Researcher: The target is a RES superfamily protein from Solitalea: MNIYRISRNPVINNASVEGRWNLGGSYVKYASESRALACMENLVHMGGILPSADYYLLTIELPANYSCLVLKEDQLPKNWRTNLYYTRRLGDDWYEANESLILQVPSCVMSDEYNFLIHAKHEQFQQVRFKTTPFAFDFRVF

The starting nanobody, numbered sequentially along its chain, is: EVQLVESGGGLVQAGGSLRLSCVASGITISKRFMAWYRQPPGNERDWVATIFSSFTQYADSVKGRFTVSRDNAKNTLYLQMNSLEPEDTATYYCWDFRRQIWGQGTLVTVSS

Here is the predicted structure of the unmutated complex.
């Protein structure tokens, strides 16, 4: 199964800054179920400004029997999109337990679509493969 | 096998109190991210309260009236419900995040 990350830094095994579902310093990276969603997840943080830096598409291949904890939107408070204290603590519980490679979460950007948190400290991370290709945003979306 | 079993529901008059219990087996509940939800008749399941380690959060509709707690020795999660109103009528469920497990629920009916 393939998941997708668009970023300036094509590394998935280092510590991360704080995000919606993780505390700062956690070894977690975000990917999306599709290239289009990965693109949208970047665009919402760009403020309508065409980036001058190089970006990369990471095509991430998960092992066939990857462990996954799936979180559905109906398992969250109605205000989950703004309740970052809640989502960070939930993600931290998953991270510290280290019982699955993946936490699959609802996208805040696109309803009924999912993002994937990849646990770089999980034993199955050694089976994750990825390849990096250059990525250019279409300038018309800015 | 991991199981969550809710109890303590029943019929209560408006203004009354109930304490719900959620007994866990197959997991140790201490410090885990766990929550109470409720499903009013004919409606979607709504979040009520969450406990994680020493932290708690509540839905606005129950703040000041409901208290979530746990007893690690009894491996039991509690929901203390005070000042009950007819709008609190629902089936109440406990949920464990890590196992993605719901209990079967306990019905609370608040009469006017």
């Amino acid at each position: 199964m393939n998941i997708y990350r668009i970023s300036r830094n094509p590394v998935i095994n280092n510590a991360s800054v704080e995000g919606r579902w993780n505390l700062g310093g956690s070894y977690v990276k975000y990917a999306s179920e599709s290239r289009a969603l990965a693109c949208m997840e970047n665009l919402v943080h760009m403020g309508g400004i065409l980036p001058s830096a190089d970006y990369y598409l990471l095509t991430i291949e998960l092992p066939a029997n990857y462990s996954c904890l799936v979180l559905k939107e109906d398992q969250l408070p109605k205000n989950w999109r703004t309740n970052l204290y809640y989502t960070r603590r939930l993600g931290d519980d998953w991270y510290e337990a280290n019982e699955s490679l993946i936490l699959q979460v609802p996208s805040c950007v696109m309803s009924d679509e999912y993002n994937f948190l990849i646990h770089a400290k999980h034993e199955q991370f050694q089976q994750v493969r990825f390849k990096t290709t250059p990525f250019a945003f279409d300038f018309r979306v800015f | 096998e991991v199981q969550l079993v809710e109890s303590g529901g029943g019929l209560v008059q408006a203004g009354g109190s109930l304490r719900l219990s959620c007994v866990a087996s197959g997991i140790t509940i201490s410090k885990r991210f766990m929550a109470w939800y409720r499903q009013p008749p004919g409606n979607e399941r709504d979040w009520v309260a969450t406990i994680f380690s020493s932290f708690t959060q509540y839905a606005d509709s129950v703040k000041g009236r409901f208290t979530v707690s746990r007893d690690n020795a009894k491996n039991t999660l509690y929901l203390q419900m005070n000042s009950l109103e007819p709008e609190d009528t629902a089936t109440y469920y406990c949920w464990d995040f890590r196992r993605q497990i719901w209990g079967q629920g306990t019905l609370v009916t608040v009469s006017s």

Modeller: The structures here are computed rather than measured, so every effect on binding is a prediction.

Researcher: The first mutant is Q100F, in the binder's CDR3. Gln100 touches target Leu69 and hydrogen-bonds to target Gln75. What happens?

Modeller: Predicted binding is much weaker, and the mutant cannot be placed reliably on the target. Phenylalanine cannot make that hydrogen bond, which may be the reason. The starting design remains the incumbent, the best so far and the base for the next mutant.

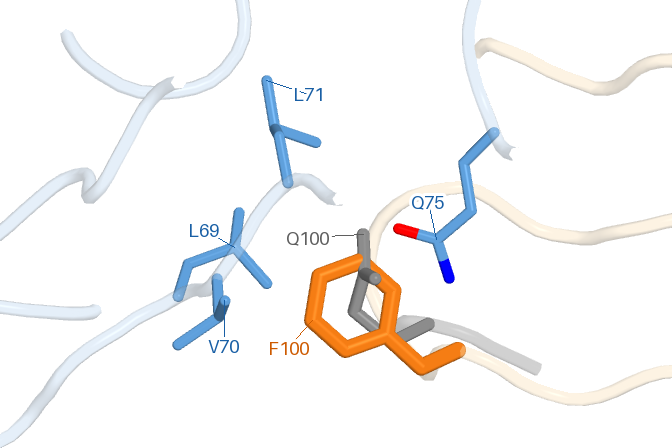
Q100F near target Leu69 and Gln75, with the old side chain gray, the new one orange and target residues blue. Each close-up shows one of several predicted models, with close polar atoms joined by dashes; the text counts only contacts that most of the models share.

Researcher: What about F33L in CDR1, with F52Y and Q57D in CDR2? Phe33 contacts target Tyr86, Arg89, Leu90 and Asp93; Phe52 lies against target Arg89 and Asp93; Gln57 hydrogen-bonds to target Asn83.

Modeller: This becomes the incumbent, with much stronger predicted binding. Tyr52 adds hydrogen bonds to target Asp92 and the Asp93 backbone. Leu33 loses target Tyr86 but bonds through its own backbone to Asp93, while Asp57 keeps the bond to target Asn83. The new hydroxyl plausibly helps, but this mutant cannot separate the swaps.

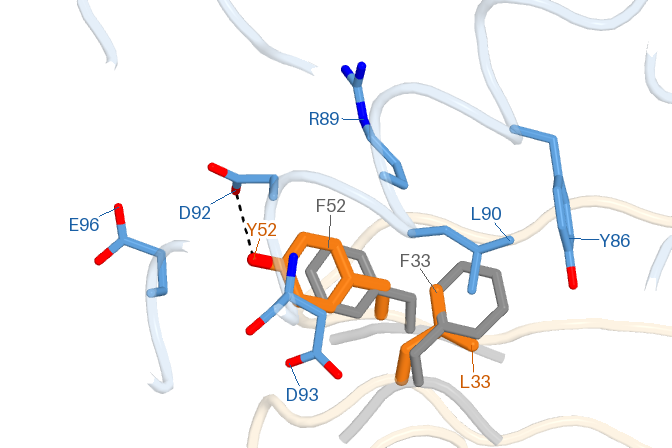
F33L and F52Y beside target Tyr86, Arg89, Asp92 and Asp93.

Researcher: Y52P replaces the ring lying against target Arg89, Asp92 and Asp93. How does it fare?

Modeller: Predicted binding is much weaker. Pro52 only grazes target Arg89, and binder Leu33 loses its backbone bond. A new salt bridge from binder Arg98 to target Glu99 apparently cannot replace the tyrosine's packing and hydrogen bonds.

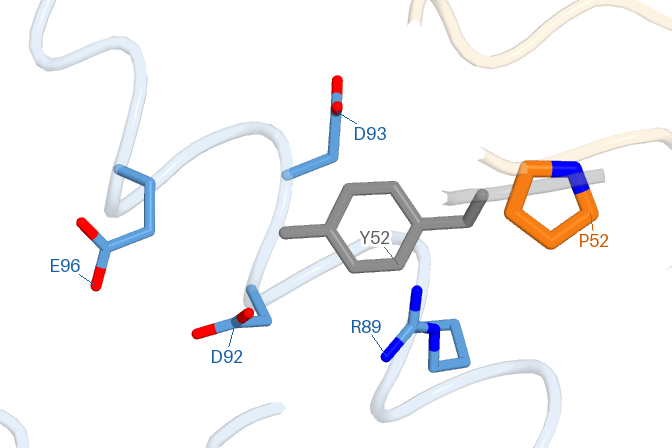
Y52P beside target Arg89, Asp92 and Asp93.

Researcher: And Y52F, which keeps the ring without the hydroxyl that bonds to target Asp92?

Modeller: It also gives much weaker predicted binding. Phe52 still meets target Arg89 and Asp93, but the tyrosine's hydrogen bonds go, as does binder Leu33's backbone bond. This suggests the hydroxyl matters, as a donor suited to a carboxylate.

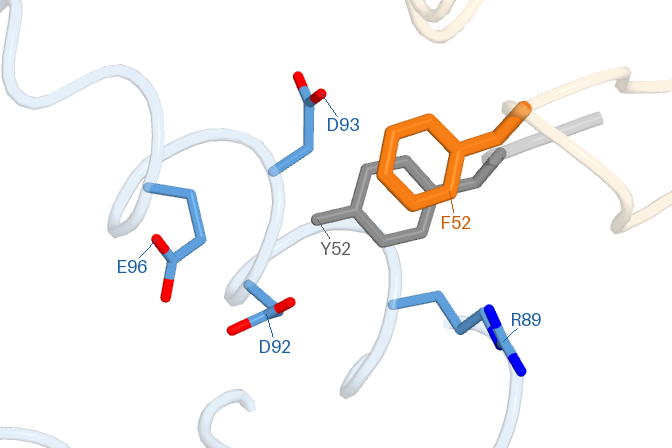
Y52F beside target Arg89, Asp92 and Asp93.

Researcher: Next is L33Y, with T50Q and F55I in CDR2. Leu33 touches target Arg89, Leu90 and Asp93, Thr50 hydrogen-bonds to target Tyr86, and Phe55 rests against target Tyr85 and Arg89.

Modeller: Binding is predicted to be much weaker. Tyr33 loses target Arg89, Gln50 touches target Tyr86 without the bond, and Ile55 loses target Tyr85. Thinner coverage of this helix is a likely cause, though no one swap can be blamed.

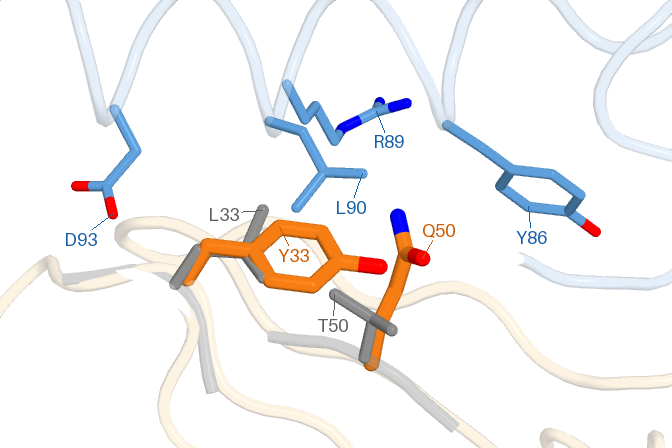
L33Y and T50Q with target Tyr86, Arg89, Leu90 and Asp93.

Researcher: What of T50W and D57Y, with R98Y in CDR3? Thr50 bonds to target Tyr86 and Asp57 to target Asn83, while Arg98 touches target Ala97 and forms a salt bridge with Asp93.

Modeller: Together they make predicted binding much weaker. Trp50 meets target Tyr85, Tyr86 and Arg89, Tyr57 touches target Asn83 and Tyr85, and Tyr98 bonds to target Glu99. The old polar links vanish, and binder Trp47, Tyr52 and Phe55 each lose an interaction, perhaps through crowding.

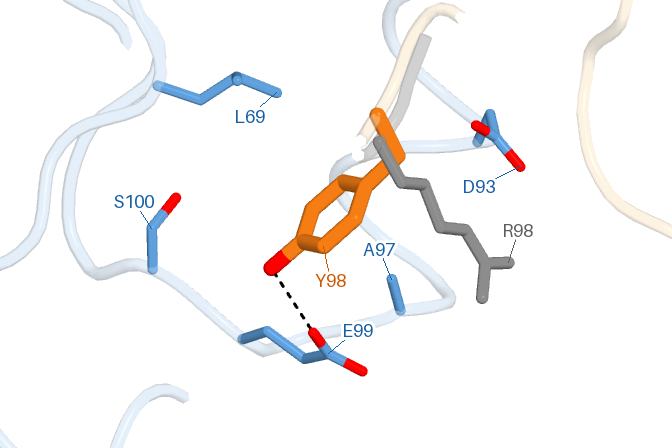
R98Y among target Leu69, Asp93, Ala97 and Glu99.

Researcher: How about T50F and D57Q, changing those same partners of target Tyr86 and Asn83?

Modeller: Predicted binding is stronger, and both swaps join the incumbent. Phe50 trades a hydrogen bond for contact across target Tyr85, Tyr86 and Arg89. Gln57 bonds to target Asn83 and touches Tyr85, and binder Leu33 and Trp95 gain contacts. A ring probably suits this aromatic patch, though either swap could be responsible.

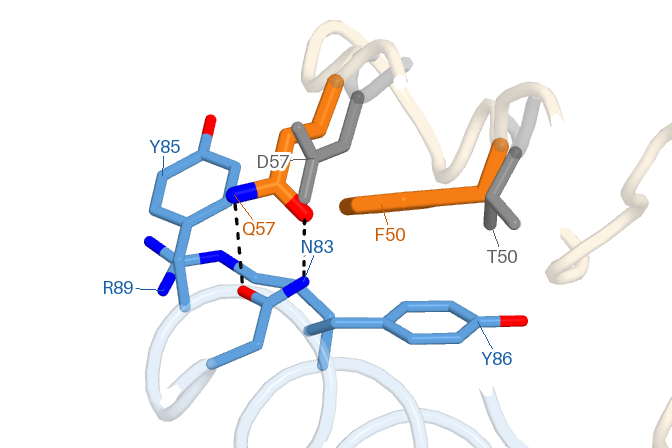
T50F and D57Q with target Asn83, Tyr85, Tyr86 and Arg89.

Researcher: Now Y52R and T56S in CDR2, with F97Q in CDR3. Tyr52 bonds to target Asp92 and Asp93, Thr56 just brushes target Tyr85, and Phe97 sits among target Leu69, Leu71, Leu90, Asp93 and Trp94.

Modeller: The result is much weaker predicted binding, with no trustworthy arrangement of the complex. Putting polar glutamine in a greasy pocket is probably costly, but so might be losing the tyrosine.

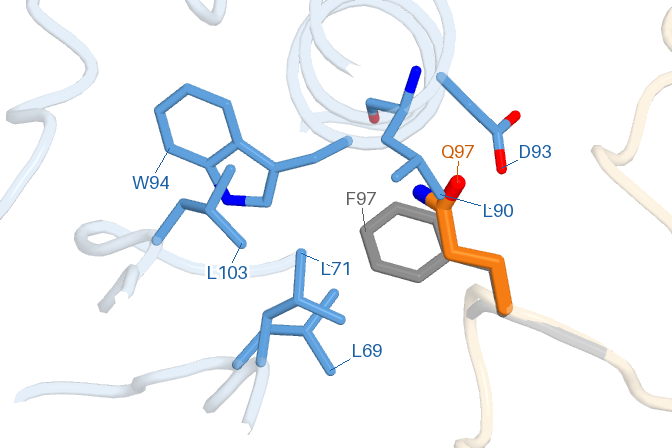
F97Q laid onto the earlier design's pose, among target Leu69, Leu71, Leu90 and Trp94.

Researcher: What does Y52F do in this incumbent, where Tyr52 still bonds to target Asp92 and Asp93?

Modeller: Predicted binding is again much weaker. The placement is too uncertain to read contacts from, but the result fits a role for the hydroxyl.

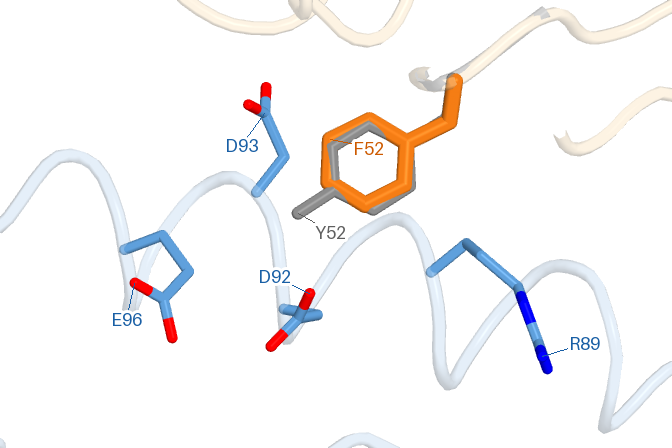
Y52F laid onto the earlier design's pose, near target Arg89, Asp92 and Asp93.

Researcher: L33F restores the original CDR1 residue. Leu33 currently touches target Tyr86, Arg89, Leu90 and Asp93. What follows?

Modeller: Stronger predicted binding makes this the incumbent. Phe33 keeps the same partners and the backbone bond to target Asp93. Binder Phe97 gains target Leu103, while binder Trp95 loses target Leu71. The larger ring may simply fill the space better.

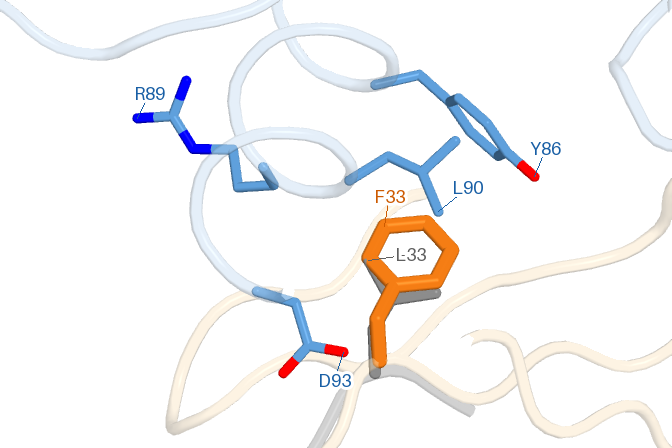
L33F against target Tyr86, Arg89, Leu90 and Asp93.

Researcher: And Y52L? Here Tyr52 lies along target Arg89, Asp92 and Asp93, bonding to Asp92.

Modeller: Predicted binding turns much weaker, and no dependable bound structure emerges. Leucine offers neither ring nor hydroxyl, which likely explains it.

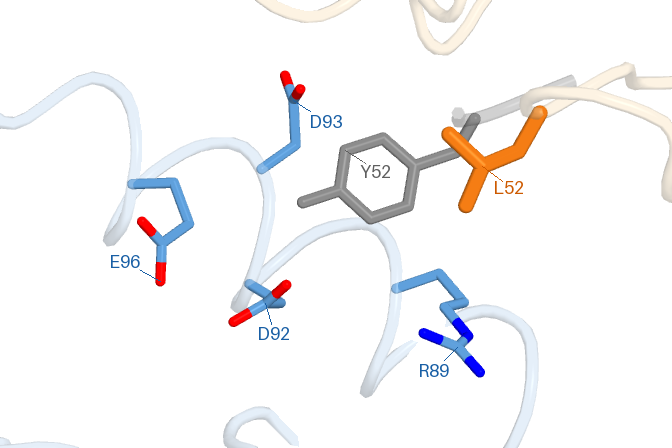
Y52L near target Arg89, Asp92 and Asp93.

Researcher: F33Y adds a hydroxyl to the ring touching target Tyr86, Arg89, Leu90 and Asp93. What is its effect?

Modeller: It weakens predicted binding. Tyr33 keeps those neighbours but loses the backbone bond to target Asp93. Accommodating the hydroxyl may shift the residue.

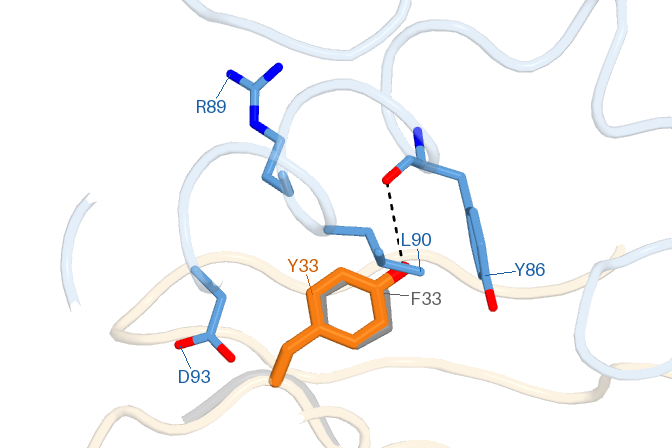
F33Y against target Tyr86, Arg89, Leu90 and Asp93.

Researcher: What about F33S with R98Y, replacing that same ring and the arginine paired with target Asp93?

Modeller: Predicted binding is weaker for the pair. Ser33 hydrogen-bonds to target Asp93 but gives up the ring's other partners, and Tyr98 bonds to target Glu99. Binder Arg32 takes over the salt bridge to target Asp93, which may cushion the loss. The swaps' separate effects are unknown.

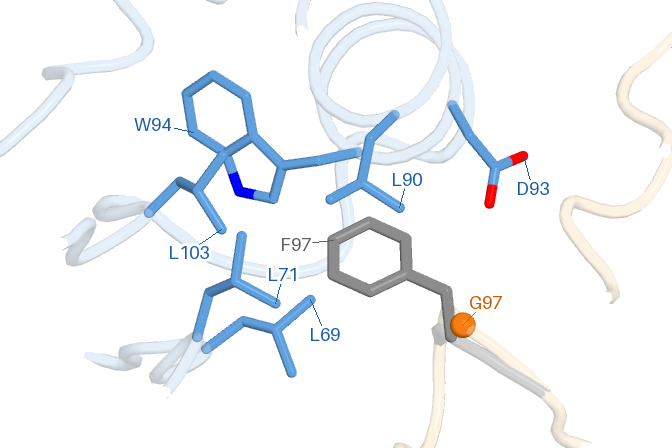
F33S and R98Y with target Tyr86, Leu90, Asp93 and Glu99.

Researcher: Then F97G. Phe97 contacts target Leu69, Leu71, Leu90, Asp93, Trp94 and Leu103.

Modeller: Binding is predicted to be much weaker, and the binder's position becomes uncertain. Glycine presumably leaves the hydrophobic pocket empty.

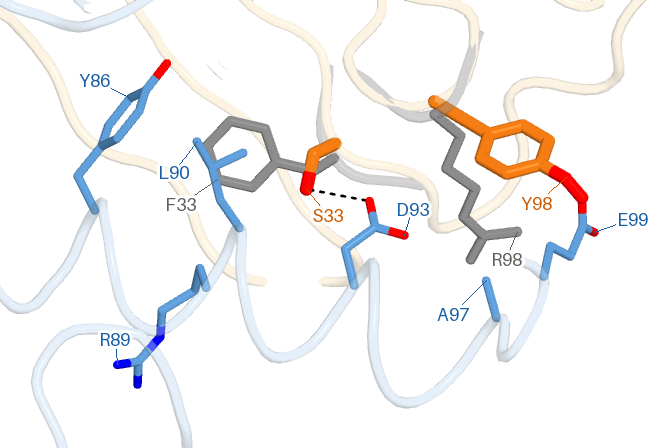
F97G laid onto the earlier design's pose, among target Leu69, Leu71, Leu90, Trp94 and Leu103.

Researcher: How does Y52F fare with binder Phe33 restored? Tyr52 still hydrogen-bonds to target Asp92.

Modeller: Predicted binding comes out weaker. Phe52 touches target Arg89, Asp92 and Asp93 just as tyrosine does, so the missing hydrogen bond is the likeliest cause.

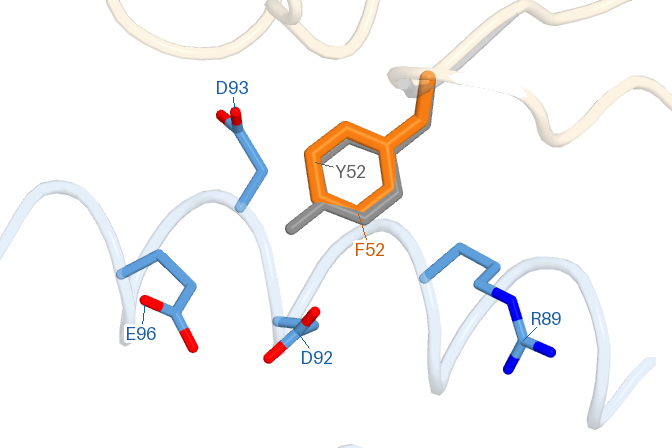
Y52F alongside target Arg89, Asp92 and Asp93.

Researcher: Which design is best overall?

Modeller: The incumbent produced by L33F, with much stronger predicted binding than the start. Positions 33 and 57 have reverted, leaving only T50F and F52Y.

Its sequence is: EVQLVESGGGLVQAGGSLRLSCVASGITISKRFMAWYRQPPGNERDWVAFIYSSFTQYADSVKGRFTVSRDNAKNTLYLQMNSLEPEDTATYYCWDFRRQIWGQGTLVTVSS

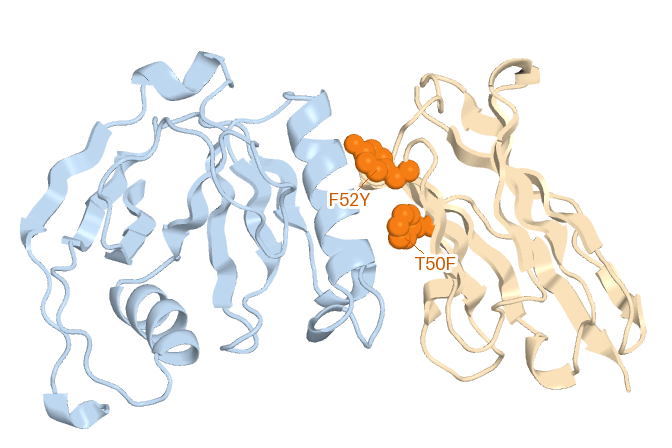
The final complex, with the target pale blue, the binder pale orange and side chains that differ from the start as orange spheres.

Researcher: So what does this target want from a binder?

Modeller: The predictions favor aromatic side chains along the target's helical stretch from Tyr85 to Asp93. On the binder, that means tyrosine at 52, bonding to target Asp92, and phenylalanine at 33 in preference to leucine or tyrosine. Phe50 with Gln57 is favored as a pair, and Phe97 fills the target's leucine-rich pocket.

They also favor keeping binder Gln100 beside target Gln75 and, less certainly, binder Phe55 and Arg98, which change only alongside other swaps. Binder Tyr37, Asp46, Trp47 and Trp95 make contacts too, but are never varied.

For predicted binding, avoid removing the hydroxyl at 52, adding one at 33, stripping the ring from 97 or putting phenylalanine at 100.